Scientist: The target is the ferredoxin subunit of a bacterial bifunctional 3-phenylpropionate/cinnamic acid dioxygenase: MLRACTVDELPPGESVRIAGPEPIAVFNADGELYAIGDTCSHQDASLADGWLEGCFVECPLHAALFDLRTGLPSCLPAKEAVRTYEVRVEAGVIYVLAEAAGRAEDAA

The starting design is a 71-residue minibinder: GMLLETFRFRLIDKKGQERVATLRIWREDDGTYRVRLRTYVEGSPFRRNRQLIAKSYRLVEDAIMELIREQ

Modelled complex:
Amino acid sequence: MLRACTVDELPPGESVRIAGPEPIAVFNADGELYAIGDTCSHQDASLADGWLEGCFVECPLHAALFDLRTGLPSCLPAKEAVRTYEVRVEAGVIYVLAEAAGRAEDAA
Amino acid sequence: GMLLETFRFRLIDKKGQERVATLRIWREDDGTYRVRLRTYVEGSPFRRNRQLIAKSYRLVEDAIMELIREQ
């Protein structure tokens, strides 16, 4: 479980990047918290640097929109989905659960 | 929507910290203008996103000034 920040540090309309080998972007979209893989496609663009609108973030480099709830791209064909992560809040601190990738064994 | 302009600059927020800013203006299909401002303090992992809708081109400057004022 990765610590992102306190709830007070991430008001609506803001995002934060959790650094690491697989960086994670956490968004407060209209009061709801979402976490997705920070890397847009196989480029170096950071989705935490993107343009947040509703439950979507626009990649700052490719203009591709990603649904924060699913990680699925919505406007550019051939773009790959980004991973989603479960978010928890404990004692006013936002945590991200990094085990969401455990579903890769299911032939989805 | 159609991206019309991108501006990059620096501003001082209400806490006195310098923020790197990117402002974009989009024209929506309904003739309105979406004005988006993204800011951050250099070295910080945090990003601030704000936006306003201007009902006409004449109102875009007012939206920009309000977004900057709120930082």

Where do they meet?

Colleague: The binder's fourth strand makes backbone hydrogen bonds with target G13 and S15, while binder F46 rests against target C5, E9, L10 and V16. Binder arginines pair with the target's acidic E14, D49, E53 and E58, and several side chains lean on target W51. All structures and outcomes here are computed predictions, untested by experiment.

Scientist: Does R48Y+I53V+E61R make the starting design a weaker binder?

Colleague: No, it is predicted to be stronger, and becomes the best design so far. On the fourth strand, binder R48 forms a salt bridge with target E14, whereas Y48 lies against both G13 and E14. Glycine leaves the backbone exposed, which may suit a flat ring. V53 only grazes target E53, and helix position 61 has no lasting contact either way.

The pose also shifts. Binder R19 takes over the bridge to E14, K15 bonds to the backbone of target D8, and N49 meets target W51. Binder T22 and R24 leave W51, and R36 loses its bridge to E53. This mutant alone cannot divide the credit.

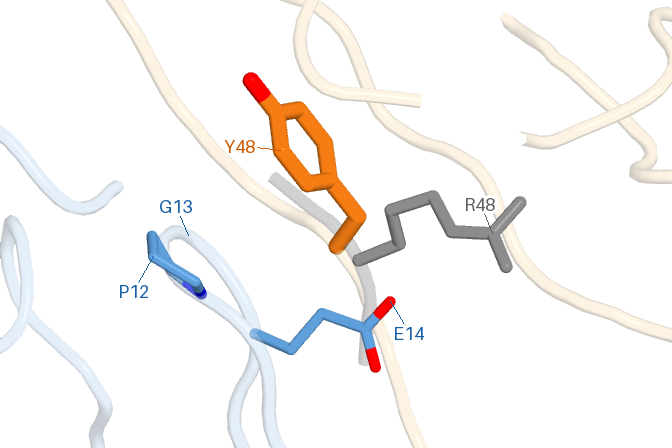
Binder R48Y, with the old side chain gray, the new one orange, and target P12, G13 and E14 blue. Only one of the repeated predictions is pictured each time, with dashes for its possible hydrogen bonds; only those that persist from model to model count as bonds in the text.

Scientist: If T32S+Y48R+R61E goes in next, is the complex more or less stable?

Colleague: Less stable in the prediction, so it is set aside. Binder R48 bridges to target E14 again but leaves G13, and the new contacts of binder K15, R19 and N49 vanish as some starting ones return. Positions 32 and 61 make no steady target contact, making position 48 the likeliest cause.

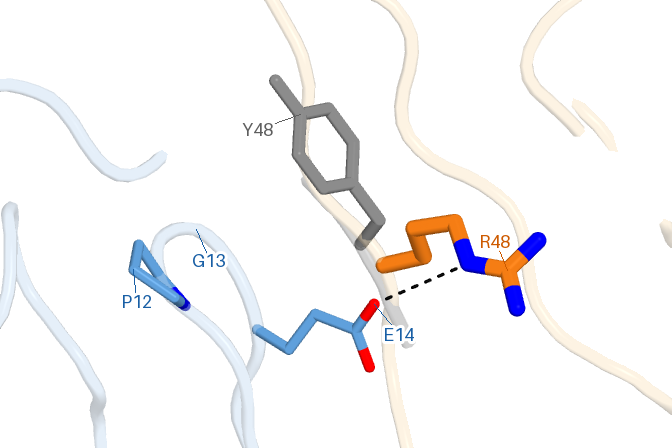
Binder Y48R beside target P12, G13 and E14.

Scientist: Does the G1Q mutant outperform the best design so far at binding?

Colleague: No, they are predicted to perform alike, and G1 stays. Neither residue at this end of the binder engages the target. Binder R38 loses its hydrogen bond to the backbone of target D49, at no evident cost.

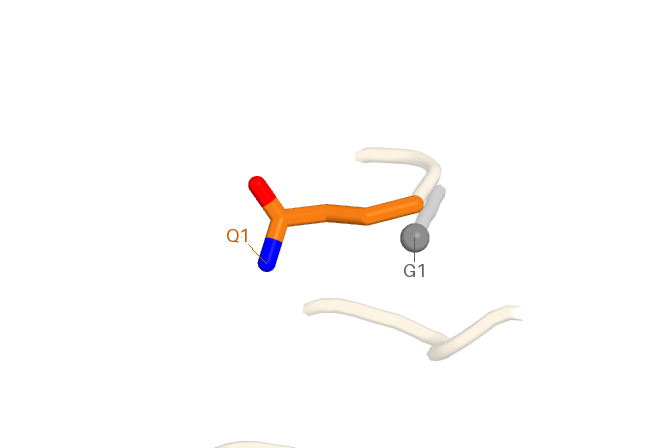
Binder G1Q, with no target residue near enough to draw.

Scientist: Suppose Q17E+T22I is present. Does the design become a poorer binder?

Colleague: No, a better one by prediction, and both substitutions are carried forward. They sit on the binder's second strand, without lasting target contacts before or after, so contacts do not explain the gain. Isoleucine favors strands and might steady the sheet, but neither substitution is tested alone.

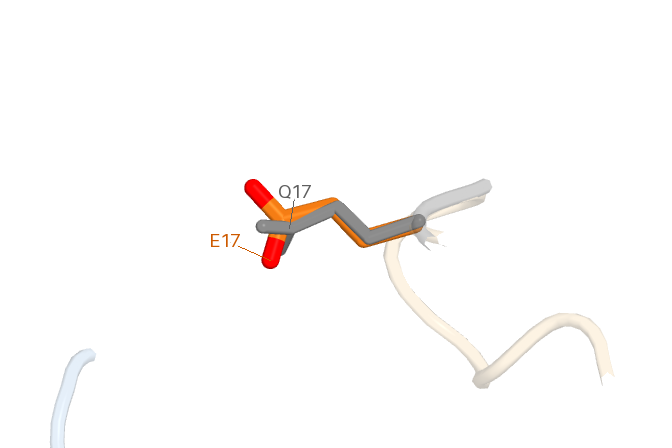
Binder Q17E, with no target residue close enough to show.

Scientist: Does K15N+R47H+Y48R show enhanced affinity over that design?

Colleague: No, predicted affinity is greatly diminished, and the mutant has no reliable placement. In the best design so far, binder K15 bonds to the backbone of target D8, R47 pairs with the S15 backbone and bridges to D49, and Y48 covers G13 and E14. Histidine, shorter and mostly neutral, may be a poor partner for D49, though any of these changes could contribute.

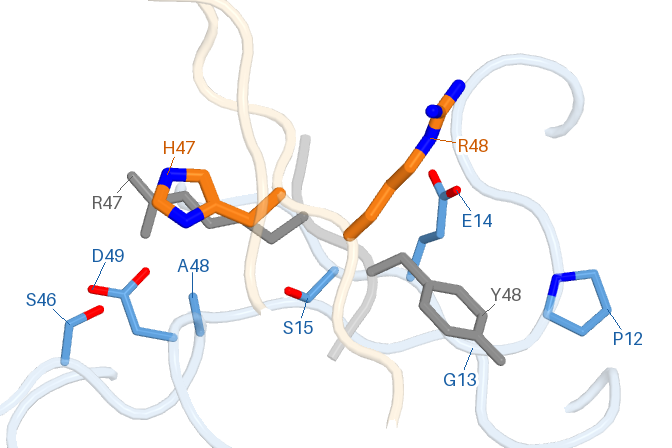
Binder R47H+Y48R near target G13, E14, S15 and D49.

Scientist: Does K15N+R50M+V53N weaken binding?

Colleague: Yes, predicted binding is far weaker, with an uncertain pose. Binder R50, on the fourth strand, normally touches target G13 and L52 and forms a salt bridge with D30, which methionine cannot make. The mutant also replaces K15, the partner of target D8, and swaps strand-friendly valine for asparagine, so the cause is unresolved.

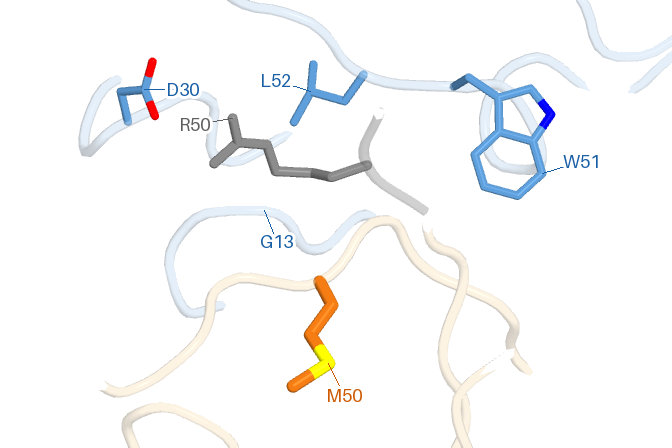
Binder R50M, laid onto the earlier design's pose, near target G13, D30, W51 and L52.

Scientist: With E28K+R36H+Y48R, is the complex more or less stable?

Colleague: Far less stable, as modelled. On the binder's third strand, H36 still touches target W51 but lacks the arginine's bridge to E58. R48 again trades contact with target G13 for a bridge to E14. Binder K15, R19 and N49 lose their contacts with D8, E14 and W51, respectively, and new contacts from binder I22, R24 and R38 evidently do not compensate. Position 28 stays off the interface.

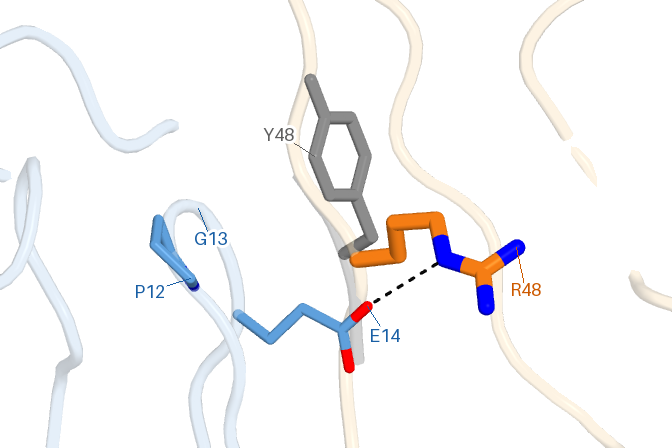
Binder Y48R with target P12, G13 and E14.

Scientist: Does R24Q outperform the best design so far?

Colleague: Yes, it is predicted to bind better, and is kept. Neither residue at this second-strand position holds a steady target contact, and binder R50 stops touching target G13, so the contacts offer no explanation. Removing a charge from an arginine-rich sheet might ease repulsion within the binder.

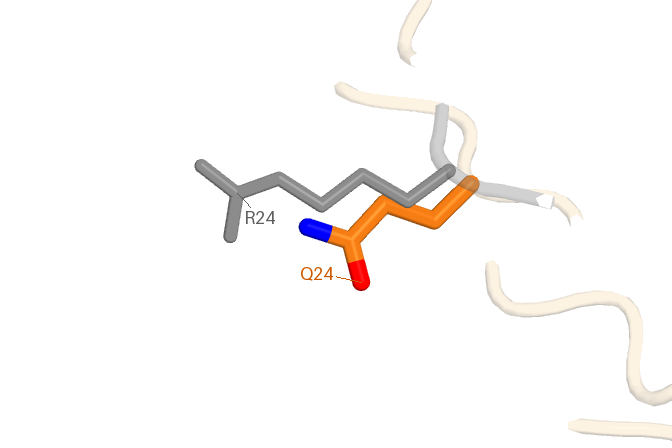
Binder R24Q, with no target residue within drawing distance.

Scientist: Suppose Y48R now goes in alone. Is the result a poorer binder?

Colleague: Yes, a far poorer one in the prediction. Binder R48 bridges to target E14 and leaves G13, while binder R19 loses E14, K15 loses target D8, and N49 loses its backbone pairing with target L52. Gains at binder R38, P45 and R47 fall short. This isolates position 48: tyrosine seems to support a better overall arrangement, even though arginine offers a salt bridge of its own.

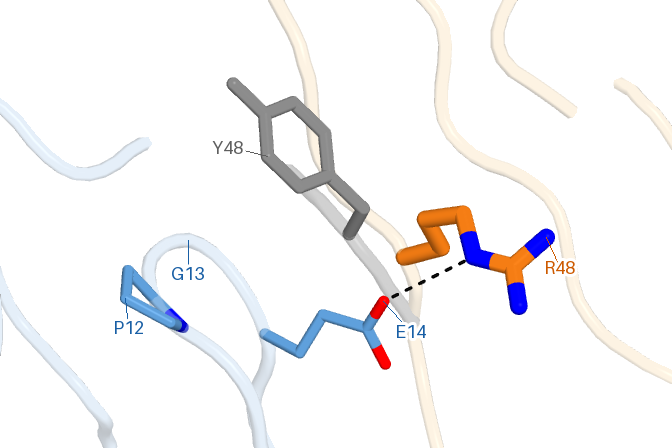
Binder Y48R next to target P12, G13 and E14.

Scientist: Does V20N+T32S enhance affinity over the best design so far?

Colleague: No, computed affinity falls sharply, and no dependable pose emerges. Binder V20 and T32, on the second and third strands, have no steady target contacts to lose, so any explanation is probably indirect.

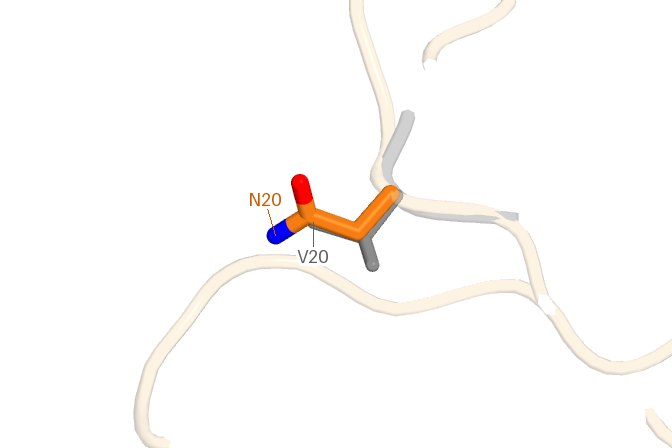
Binder V20N, laid onto the earlier design's pose, with no target residue near enough to draw.

Scientist: Does L11I make the design a weaker binder?

Colleague: Yes, it is predicted to be weaker. Position 11 is on the binder's first strand, where neither side chain engages the target, so contacts leave this unexplained. Isoleucine branches closer to the backbone and may fit its neighbors less well.

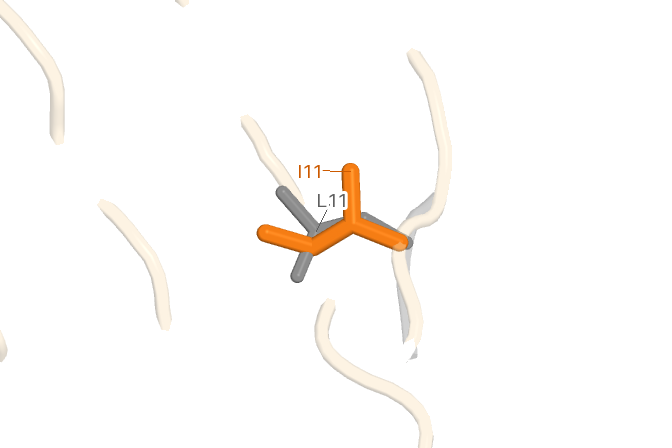
Binder L11I, with no target residue close enough to show.

Scientist: If L11I+V20N goes in, does the complex gain or lose stability?

Colleague: It loses a great deal of predicted stability, and the binder cannot be placed with confidence. Neither original residue holds the target. The drop exceeds that of L11I alone, which points toward V20N.

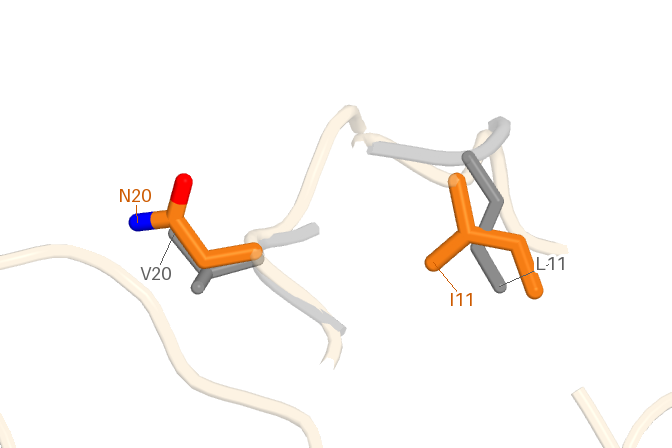
Binder L11I+V20N on the earlier design's pose, with no target residue within drawing distance.

Scientist: Does L11I+V20N+T32S outperform the best design so far?

Colleague: No, its modelled binding is far worse, again without a trustworthy pose. All three positions lack steady target contacts, and adding T32S brings no rescue.

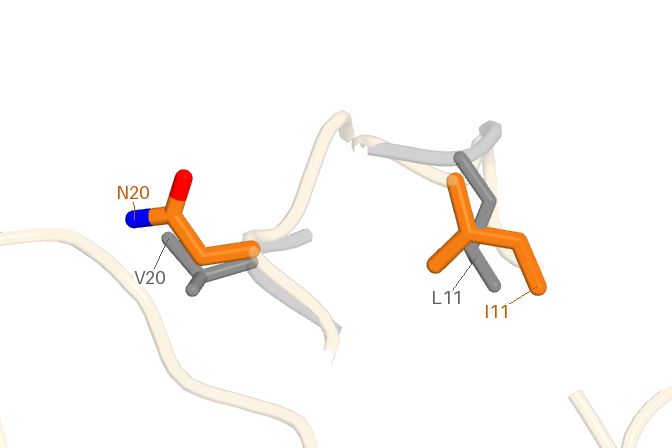
Binder L11I+V20N from this mutant, overlaid on the earlier design's pose, with no target residue near enough to draw.

Scientist: Suppose V20N is the only substitution. Does binding suffer?

Colleague: Yes, it is predicted to suffer badly, with the pose again unresolved. V20N therefore suffices for a large loss, although V20 has no lasting target contact. Valine is hydrophobic and favors strands, while asparagine is polar and suits them poorly, so the substitution may unsettle the sheet that presents the binding residues.

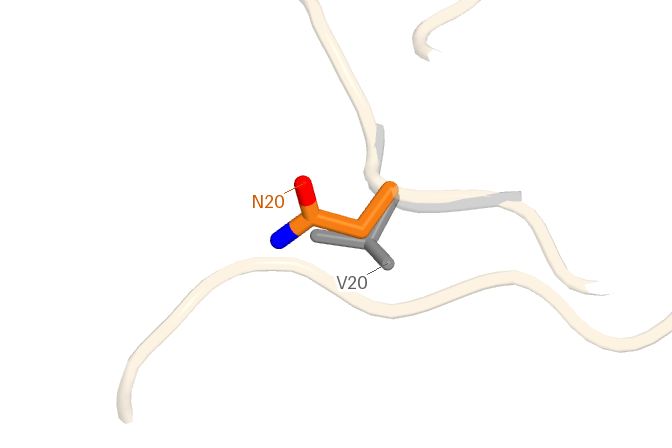
Binder V20N on the earlier design's pose, with no target residue close enough to show.

Scientist: Does R36L+R38E+R50Y show enhanced affinity?

Colleague: No, expected affinity is much diminished, and the placement is unreliable. Binder R36 and R38 normally rest on target W51, with R36 bridging to E58 and R38 bonding to the backbone of D49, while binder R50 touches target L52. Removing three positive charges and adding a negative one plausibly suits this acidic surface poorly, but no single substitution can be blamed.

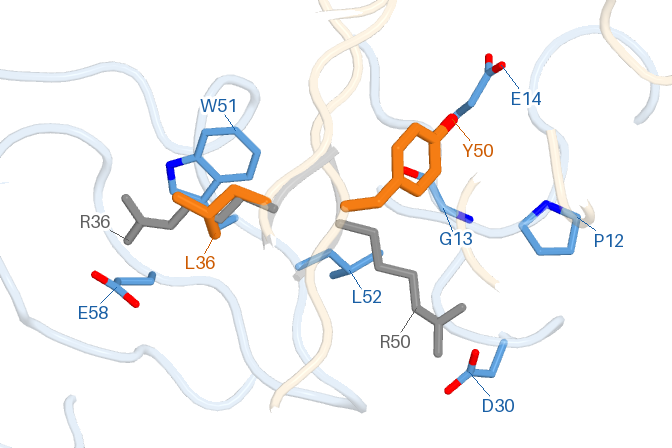
Binder R36L+R50Y, laid onto the earlier design's pose, near target G13, D30, W51, L52 and E58.

Scientist: Does R38Y+N49Y+R50M make a weaker binder?

Colleague: Yes, a much weaker one by prediction, with no convincing pose. Binder N49 normally pairs with the backbones of target G13 and L52, bonds to the backbone of A48 and touches W51. A bulky tyrosine might crowd that junction. Replacing binder R38 and R50 also puts their contacts with D49, W51 and L52 at risk.

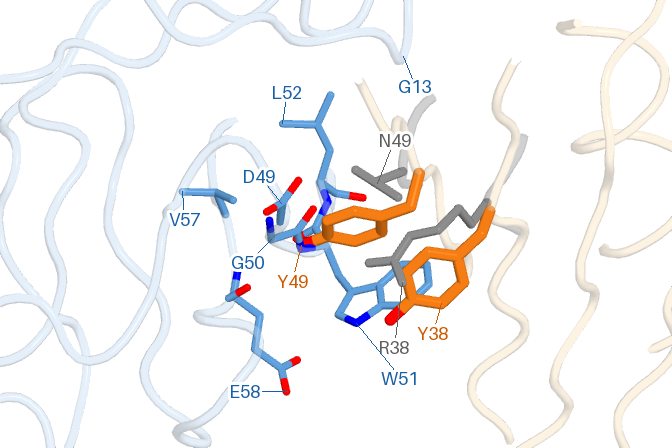
Binder R38Y+N49Y, laid onto the earlier design's pose, near target G13, D49, W51 and L52.

Scientist: With R34L+R38K+Y48F, is the complex more or less stable?

Colleague: Much less stable, as computed. On the binder's third strand, L34 loses the arginine's bridge to target E53, while K38 keeps the contacts with D49 and W51. Binder F48 touches target E14 but no longer G13. As with Y48R, binder K15 and R19 lose their partners and N49 loses its backbone pairing with target L52, despite new contacts at binder Q24 and P45. The tyrosine hydroxyl may matter, but Y48F is not tested alone.

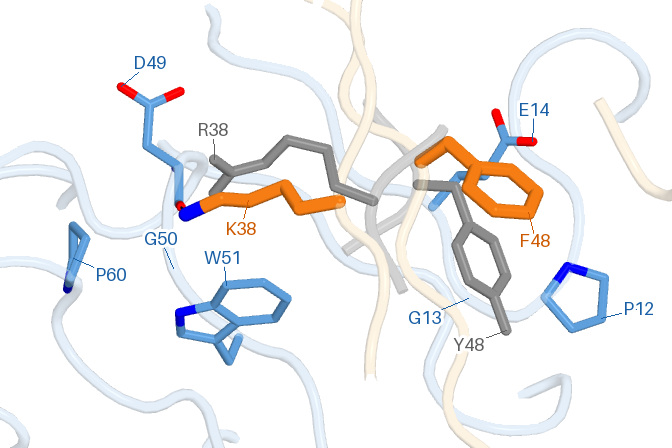
Binder R38K+Y48F near target G13, E14, D49 and W51.

Scientist: Which design is best overall?

Colleague: The one carrying Q17E+T22I+R24Q+R48Y+I53V+E61R. It is predicted to bind far better than the start, with a confidently modelled interface.

Its sequence is: GMLLETFRFRLIDKKGEERVAILQIWREDDGTYRVRLRTYVEGSPFRYNRQLVAKSYRLVRDAIMELIREQ

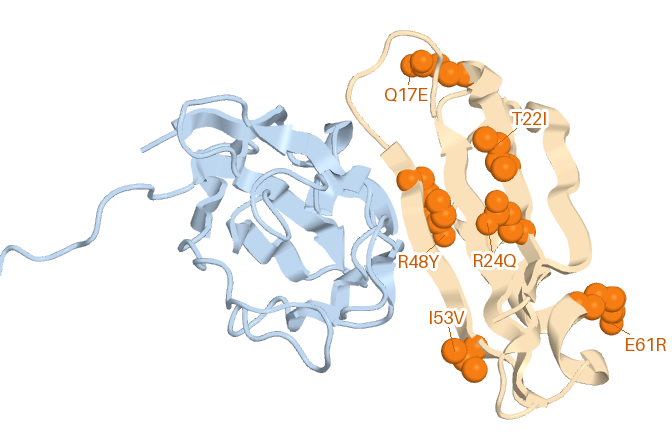
The whole final complex, with the target pale blue, the binder pale orange, and side chains that differ from the start as orange spheres.

Scientist: What does this target want from a binder?

Colleague: The predictions favor a strand that pairs with the target's backbone: binder R47 with S15, N49 with G13 and L52, and Q51 with L52. Q51 also touches target W51 and hydrogen-bonds to E53 and E58. The clearest side-chain preference at the interface is tyrosine over arginine at binder position 48, covering target G13 and E14 while binder R19 supplies the salt bridge and K15 reaches the D8 backbone. Aromatic F46 covers target C5, E9, L10 and V16, though it is never varied.

They also favor long, positive side chains around target W51: binder R34 bridging to E53, R36 to E58, and R38 bonding to the D49 backbone, with R50 against L52. Stripping out these arginines or enlarging N49 looks risky, although that evidence comes from combined substitutions.

Away from the contacts, the predictions favor keeping binder V20 and L11, along with R24Q and the Q17E+T22I pair. The substitutions they most clearly warn against are Y48R and V20N, and to a lesser degree L11I, so a residue that does not touch the target is not necessarily free to change.